A phenylalanine set on a helix among aspartates stood out in this largely acidic site on the CATRA-Associated Small Protein domain-containing protein from Pseudonocardiaceae. The binder was an antibody Fv, numbered here sequentially along VH and VL. Every structure and binding effect below was computed, and none was measured.

Target sequence: MWLDDVFRQDAHQVLAALLGARRSAVEWSTVADAVGDLESALRAGDAARFDSMVARLERMTEPRVDDIDPKEDAPPPPPLRDRMVHLQRQMDVDNLDDRKDLQGKEK

Starting design: VH: EVQLVQSGAEVKKPGESLKISCKGSGYTFTNSWIGWVRQMPGKGLEWMGVIYPGTGNTRYSPSFQGQVTISADKSISTAYLQWSSLKASDTAMYYCARIPSSLELRLSGKKAAVWGKGTTVTVSS VL: QSVLTQPPSASGTPGQRVTISCSGSSSISLTVRLYWYQQLPGTAPKLFIYRAEYRPSGVPDRFSGSKSGTSASLAISGLRSEDEADYYCAARDISLSGLVFGTGTKVTVL

Co-folded model of the target and the binder:
Amino acid sequence: MWLDDVFRQDAHQVLAALLGARRSAVEWSTVADAVGDLESALRAGDAARFDSMVARLERMTEPRVDDIDPKEDAPPPPPLRDRMVHLQRQMDVDNLDDRKDLQGKEK
Amino acid sequence: EVQLVQSGAEVKKPGESLKISCKGSGYTFTNSWIGWVRQMPGKGLEWMGVIYPGTGNTRYSPSFQGQVTISADKSISTAYLQWSSLKASDTAMYYCARIPSSLELRLSGKKAAVWGKGTTVTVSS
Amino acid sequence: QSVLTQPPSASGTPGQRVTISCSGSSSISLTVRLYWYQQLPGTAPKLFIYRAEYRPSGVPDRFSGSKSGTSASLAISGLRSEDEADYYCAARDISLSGLVFGTGTKVTVL
């Protein structure tokens, strides 16, 4: 991936925050649009647009505004959740799933 | 409170090896990039490279590739900068810095963007 | 080869506004992760601006960042003697896995 490894951490953390959030269906629709734009930027290799979409998603982790009914809030719909999990894995810095090599043996 | 504590000043001769350290506390060490920055006397700042201690993934700027080794020991929350053979031109101040995400900066402010106090390295005959 | 160019110095009297420019080559994206750092004499740098224009809490609101096309600026309003320092921009170099610092600007308060 040509994307800067340091900036991949930002995307990873924003996606983690959204995966743990509860929002209205309208808010999830807005999140889904931004995730789609992020996916498109990644495919195009467009780092500036990718980072702009990360910033947009970052703002969607802000506290709720008035007039939102908390009883209607839900986790991400499964199709959106699966897309965010997939993106988050692509943002992993070189195989975070391999914990055996993390014991300070990097030499 | 996020802190980075760097090892003390070093006075060395050309050709000697050196390993300086940067110990992080007050955050999850394995989940943040640590960068190293050189500042030669009276000069500006230069990124040397970064490490993600959780995986050991390391990236060097072109000017420093092959000149130094960046490593980490996550069991003691410590990052390292290392030379196998020092030169007089390595005389400088060396900083480590925790590189926060933009989300961390929005939520925690400037407290997320912590630098060590620096390690002075002097290389002379 | 990649260079973020800043004026070497800037000055003002207390209360004035000082502006510092930062410009880069085509391999450096000023639209992706632009930062501003303050370095007081004898101390480590401190982050003042991120994403070109956002100020983290704890930084005085008289500091502001902006970007336009191929350049970025840091502005210090209401200049104070404690603002006398070196200031560095930093941005992503597309050819690197990391950042590059600007050449630095010494701000003097007259």
């Amino acid at each position: 991936m040509w994307l800067d490894d340091v900036f991949r951490q930002d995307a990873h953390q924003v996606l983690a925050a959204l995966l743990g959030a509860r929002r209205s269906a309208v808010e999830w629709s807005t999140v889904a649009d931004a995730v789609g734009d992020l996916e498109s930027a990644l495919r195009a290799g467009d780092a500036a647009r990718f980072d702009s979409m990360v910033a947009r998603l970052e703002r969607m982790t802000e506290p709720r505004v008035d007039d939102i009914d908390p009883k209607e809030d839900a986790p991400p719909p499964p199709p959106l959740r699966d897309r965010m999990v997939h993106l988050q894995r692509q943002m992993d810095v070189d195989n975070l799933d391999d914990r055996k090599d993390l014991q300070g043996k990097e030499k | 409170e996020v802190q980075l504590v760097q090892s003390g000043a070093e006075v060395k001769k050309p050709g000697e090896s050196l390993k300086i350290s940067c110990k992080g506390s007050g955050y999850t060490f394995t989940n943040s990039w640590i960068g190293w920055v050189r500042q030669m006397p009276g000069k500006g700042l230069e990124w040397m490279g970064v490490i993600y201690p959780g995986t050991g993934n390391t990236r060097y700027s072109p000017s420093f590739q092959g000149q130094v080794t960046i490593s980490a020991d996550k069991s003691i929350s410590t990052a390292y900068l290392q030379w196998s053979s020092l030169k007089a031109s390595d005389t400088a101040m060396y900083y480590c810095a925790r590189i926060p995400s933009s989300l961390e900066l929005r939520l925690s402010g400037k407290k997320a963007a912590v630098w060590g106090k620096g390690t002075t390295v002097t290389v002379s005959s | 080869q990649s260079v973020l160019t800043q004026p070497p110095s800037a000055s003002g009297t207390p209360g004035q506004r000082v502006t510092i420019s930062c410009s880069g080559s085509s391999s450096i994206s000023l639209t992706v992760r632009l930062y501003w750092y303050q370095q007081l004499p004898g101390t480590a740098p401190k982050l003042f601006i991120y994403r070109a224009e956002y100020r983290p809490s704890g930084v005085p609101d008289r500091f502001s960042g902006s970007k336009s096309g191929t350049s970025a600026s840091l502005a210090i309003s209401g200049l104070r003697s404690e603002d006398e320092a070196d200031y560095y921009c930093a941005a992503r170099d597309i050819s690197l896995s990391g950042l590059v610092f600007g050449t630095g600007t010494k701000v003097t308060v007259l």

Residues labelled VH or VL belong to the antibody. Each variant was built on, and compared with, the working design, meaning the best one up to that point.

Variant 1 combined VH Y52D and VH L103H. In CDR-H2, the tyrosine had rested on target V93. In CDR-H3, the leucine had lain against target Q13, V14 and E58, with its backbone hydrogen-bonded to E58. The variant was a poorer predicted binder. No reliable pose emerged, so the cost may have come from either polar replacement or from both.

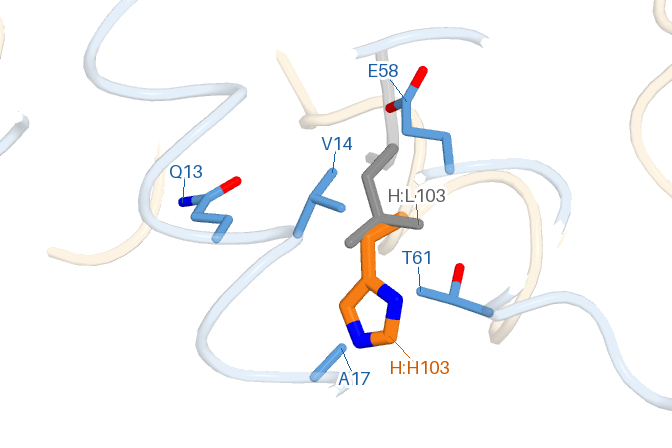
VH L103H near target Q13, V14 and E58, with the old side chain gray, the new one orange and target residues blue. The close-ups each come from a single predicted structure, whose polar contacts are dashed; the text goes by what most predictions agree on, which may be fewer bonds.

Variant 2 made VH L103K alone, replacing the same leucine against target Q13, V14 and E58. This was predicted to impair binding, and the complex could not be placed with confidence. Although lysine might have paired with target E58, the position seemed to prefer a compact, nonpolar side chain.

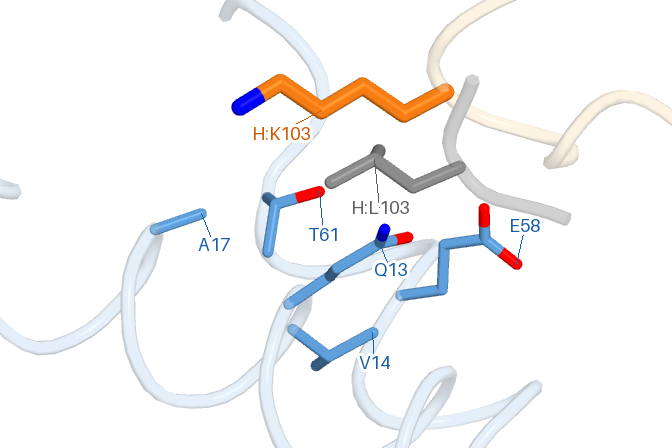
VH L103K beside target Q13, V14 and E58.

Variant 3 changed CDR-H3 with VH S102D and VH R106Y. The serine's backbone had hydrogen-bonded to target D10, and the arginine had bonded to target T61 and the backbone of E58. Together the mutations were predicted to impair binding. The pose was uncertain, but adding an acid and removing a base plausibly suited this acidic surface badly.

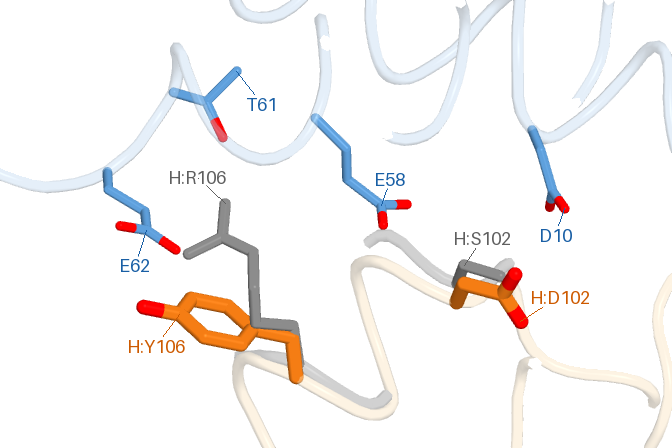
VH R106Y and VH S102D, laid onto the earlier pose, with target D10, E58, T61 and E62.

Variant 4 paired VH S32E in CDR-H1 with VL Y54N in CDR-L2. The serine had only grazed target Q9, while the tyrosine had hydrogen-bonded to target R59. Predicted binding was essentially unchanged. In a shifted pose, VH E32 and VH W33 both bonded to target Q9 and VL N54 made no lasting contact, so gains and losses may have cancelled.

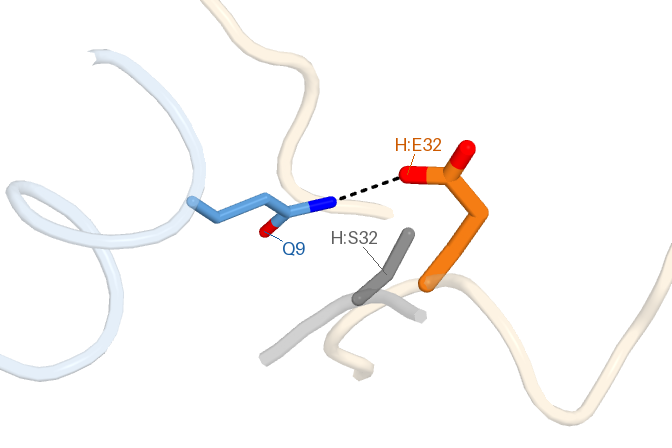
VH S32E next to target Q9.

Variant 5 carried VH R106Y and VL Y35K. The arginine had bonded to target E58 and T61, whereas the CDR-L1 tyrosine had no stable contact with the target. The result was a poorer predicted binder, without a dependable pose. Its overlap with variant 3 cast suspicion on losing the arginine, though that mutation was not isolated.

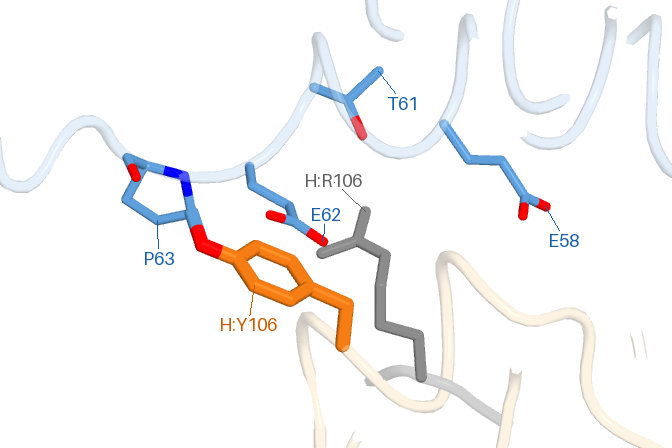
VH R106Y with target E58, T61 and E62.

Variant 6 introduced VL R92Y in CDR-L3, where the arginine had lain against target D4 and F7. It was a far better predicted binder and became the working design. The tyrosine kept both contacts and added a hydrogen bond to D4. Elsewhere, VH W33 bonded to target Q9 and VH R106 reached target E62. A rigid ring probably fitted against target F7 better than a flexible arginine, which had formed no salt bridge there.

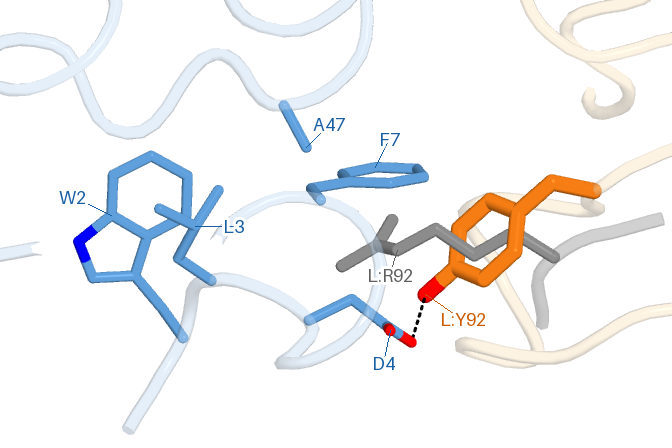
VL R92Y against target D4 and F7.

Variant 7 made the same exchange in CDR-L1, VL R33Y. This arginine had touched target F7 and formed salt bridges with target D10 and D51. The mutation was predicted to impair binding severely. The tyrosine lay against target V6, F7 and D10 and hydrogen-bonded to D10 and the V6 backbone, but the salt bridges were gone. Neutral contacts apparently could not replace a positive charge between the aspartates.

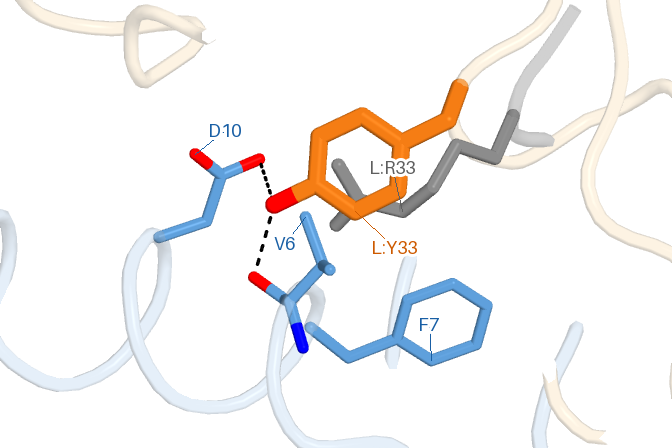
VL R33Y with target V6, F7 and D10, the old binder laid onto the new pose.

Variant 8 was VH N57Y, at a CDR-H2 asparagine that had hydrogen-bonded to target D5. It came out a poorer predicted binder. The ring leaned on target L96 and made no bond to D5. VH N31 and VH W33 also lost their bonds to target Q9, and VL I94 left target A48, suggesting that the added bulk disturbed the wider fit.

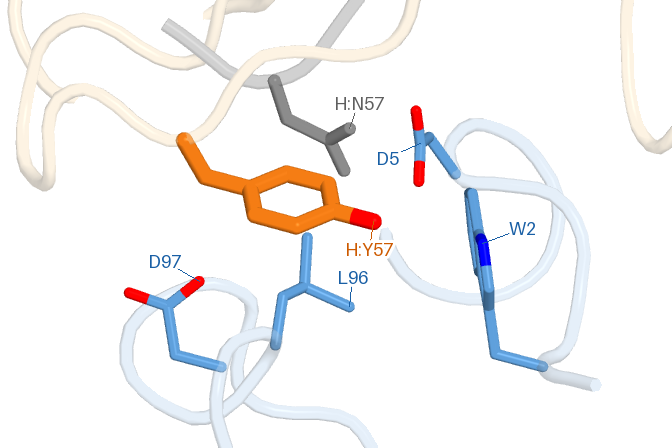
VH N57Y among target W2, D5 and L96.

Variant 9, VH I99T, altered a CDR-H3 residue that had just brushed target Q9. It made no appreciable difference to predicted binding. The threonine had no consistent target contact, as might be expected at a position contributing little directly.

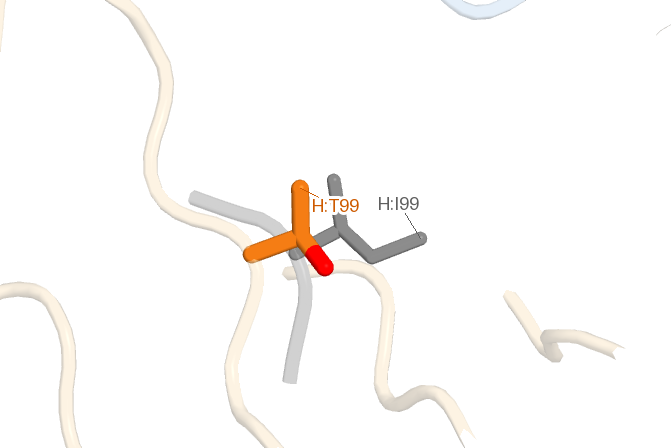
VH I99T, with no target residue close enough to be drawn.

Variant 10 joined VH W33F to VH S102T. The CDR-H1 tryptophan had covered target D5 and V6 and hydrogen-bonded to Q9, while the serine had bonded to target D10 through its backbone. The pair was predicted to improve binding, and both mutations entered the working design. The phenylalanine lay against target D5, V6 and Q9. The threonine kept the backbone bond, added another bond to target D10 and touched E58, although VL R51 lost a salt bridge to target D10. Threonine's extra methyl may have tightened the fit, but either mutation could have supplied the gain.

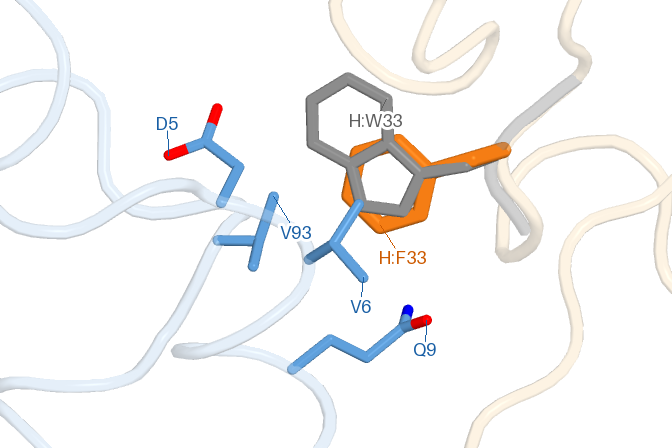
VH W33F over target D5, V6 and Q9.

Variant 11 revisited those positions with VH F33Y and VH T102N. The phenylalanine had rested on target D5, V6 and Q9, and the threonine had engaged target D10 and E58. This was a much poorer predicted binder. The tyrosine no longer lay against target Q9, the asparagine scarcely reached target D10, and VH Y52 lost a bond to target D94. Losing the D10 bonds was a plausible cause, which a new salt bridge from VH R106 to target E58 did not offset.

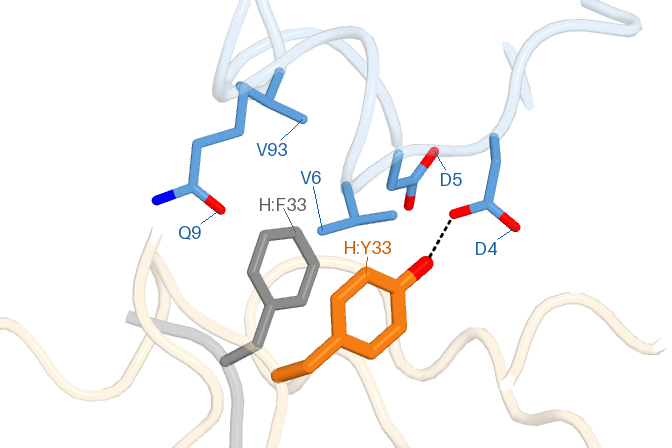
VH F33Y near target D5, V6 and Q9.

Variant 12 brought together VH L107R in CDR-H3 and VL S97H in CDR-L3. The leucine had made no persistent target contact, and the serine had skimmed target D4. The variant was a better predicted binder and took over as the working design. Both new residues stayed marginal, the arginine near target A17 and T61 and the histidine near target D4. VH T102 gained packing on target D10, and VH L103 and VH R106 on target E58, while some hydrogen bonds disappeared. These contacts did not clearly explain the gain, though extra positive charge near an acidic surface may have helped.

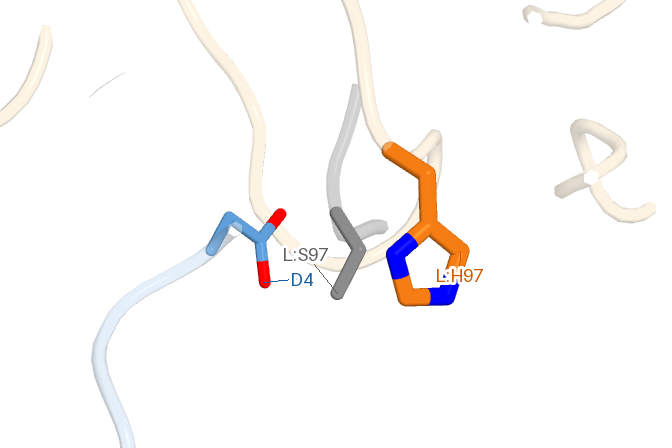
VL S97H beside target D4, the old binder laid onto the new pose.

Variant 13 shortened two aromatic residues through VH F33L and VH Y52T. They had rested on target D5, V6 and Q9 and on target V93, respectively. Predicted binding stayed about level. The leucine kept target D5 and V6, while the threonine kept V93 and bonded to D5. The pose moved, giving VH R59 a salt bridge to target D4 but breaking the bonds from VH N31 to target Q9 and VH S101 to target Q13. This region seemed able to trade one set of contacts for another.

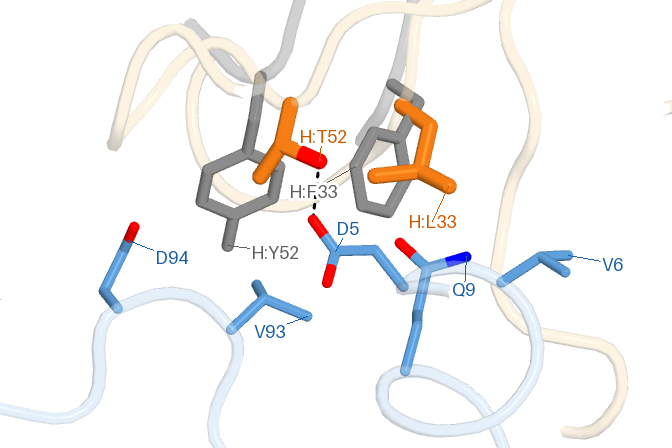
VH F33L and VH Y52T with target D5, V6, Q9 and V93.

Variant 14 combined VH N57Y and VH L103F. The asparagine had bonded to target D5, and the leucine had sat against target Q13 and E58. The combination was predicted to impair binding sharply. The tyrosine lay on target W2, D5 and L96 without the hydrogen bond, and the phenylalanine touched target A17 instead of the leucine's partners. Variant 8 had already implicated the tyrosine, and the phenylalanine's altered contacts hinted that a ring fitted its position poorly too.

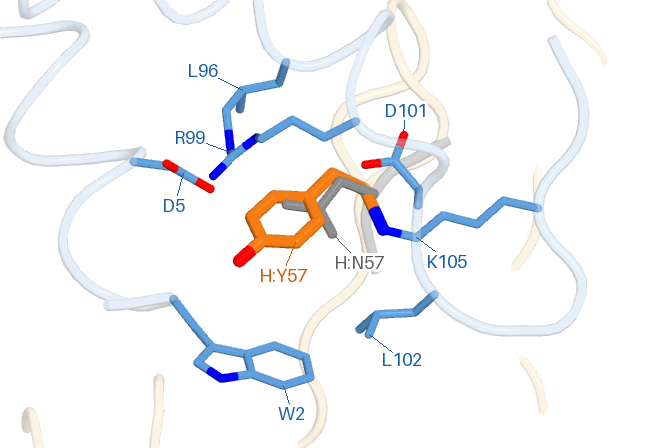
VH N57Y near target W2, D5 and L96, the old binder laid onto the new pose.

Variant 15 paired VH L103K with the reversion VH R107L. The leucine had touched target Q13 and E58, and the arginine had lightly met target A17 and T61. A far poorer predicted binder resulted. The lysine retained only target E58, without a salt bridge, and VH L107 grazed target E62. VH T102 also traded its bond to target E58 for one to D10. The lysine was a likely contributor, given variant 2, but the reversion may have added to the loss.

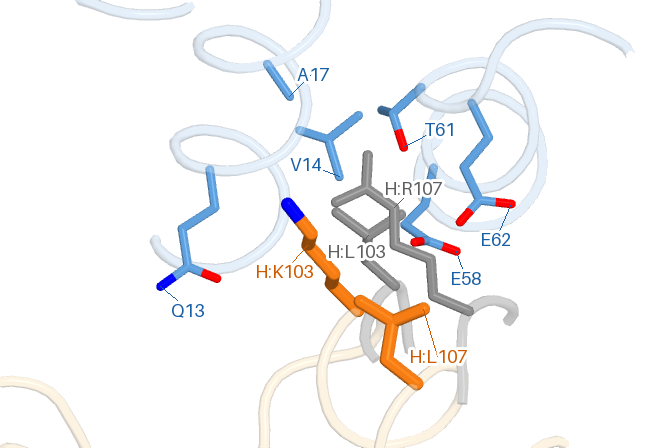
VH L103K and VH R107L with target Q13, A17, E58, T61 and E62.

Variant 16 carried VH T55I and VL Y92F. The CDR-H2 threonine had touched target D94, and the tyrosine had lain against target D4, V6 and F7 while hydrogen-bonding to D4. The pair was predicted to leave binding much as it was. The phenylalanine kept the packing without the bond, and the isoleucine touched target D94 and L96. The ring thus appeared to matter more than its hydroxyl, although new bonds from VH Y52 to target D94 and VH R59 to target D5 could have masked a cost.

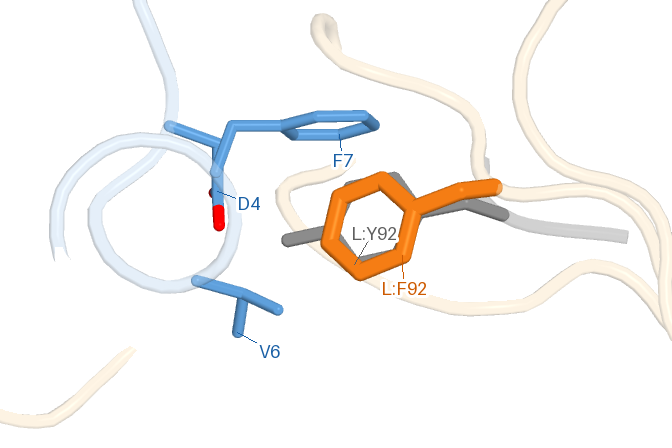
VL Y92F against target D4, V6 and F7.

Variant 17 put VH L103H together with VL V32I. The leucine had met target Q13 and E58, and the CDR-L1 valine had nestled against target F7, A47 and A48. These mutations were predicted to impair binding greatly. The pose shifted, leaving the histidine only faintly in touch with the target and the isoleucine on target D51 and S52. Either could have upset a close fit.

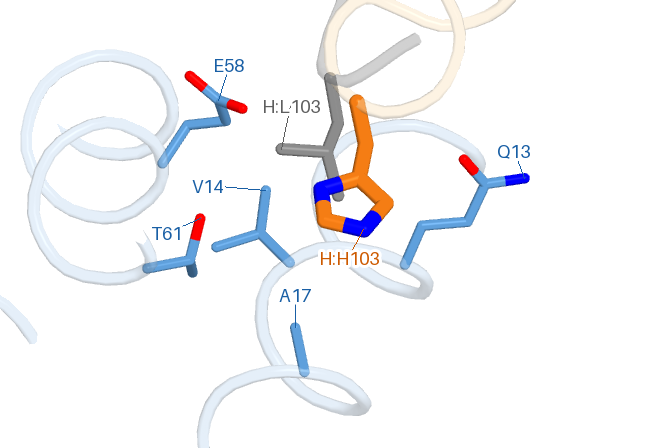
VH L103H with target Q13, A17, E58 and T61.

The best design overall was variant 12, carrying VH W33F, VH S102T, VH L107R, VL R92Y and VL S97H. It was a far better predicted binder than the starting design, and its interface was modelled with confidence.

Final design: VH: EVQLVQSGAEVKKPGESLKISCKGSGYTFTNSFIGWVRQMPGKGLEWMGVIYPGTGNTRYSPSFQGQVTISADKSISTAYLQWSSLKASDTAMYYCARIPSTLELRRSGKKAAVWGKGTTVTVSS VL: QSVLTQPPSASGTPGQRVTISCSGSSSISLTVRLYWYQQLPGTAPKLFIYRAEYRPSGVPDRFSGSKSGTSASLAISGLRSEDEADYYCAAYDISLHGLVFGTGTKVTVL

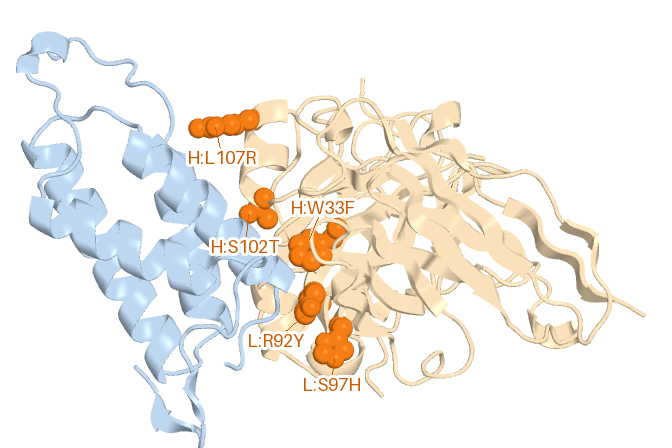
The whole final complex, with the target pale blue, the binder pale orange and the side chains that differ from the start as orange spheres.

For this target, the predictions favored an aromatic ring at VL 92 against target D4, V6 and F7, with valine at VL 32 on the neighbouring alanines. They favored positive charge where it met acids directly, most clearly VL R33 between target D10 and D51. VL R51, bridging target D51 and E58, and VH R106, paired with target E62, fitted that pattern but were never tested alone.

Elsewhere in VH, the favored residues were leucine at 103 against target Q13 and E58, a small hydroxyl-bearing residue at 102 beside target D10, and asparagine at 57 bonding to target D5. Phenylalanine at VH 33 covered target D5, V6 and Q9, and leucine was tolerated there alongside VH Y52T. The changes to avoid were tyrosine at VL 33 or VH 57 and lysine at VH 103. With less certainty, since they came only in pairs, the predictions also disfavored histidine or phenylalanine at VH 103, aspartate or asparagine at VH 102, and tyrosine at VH 106.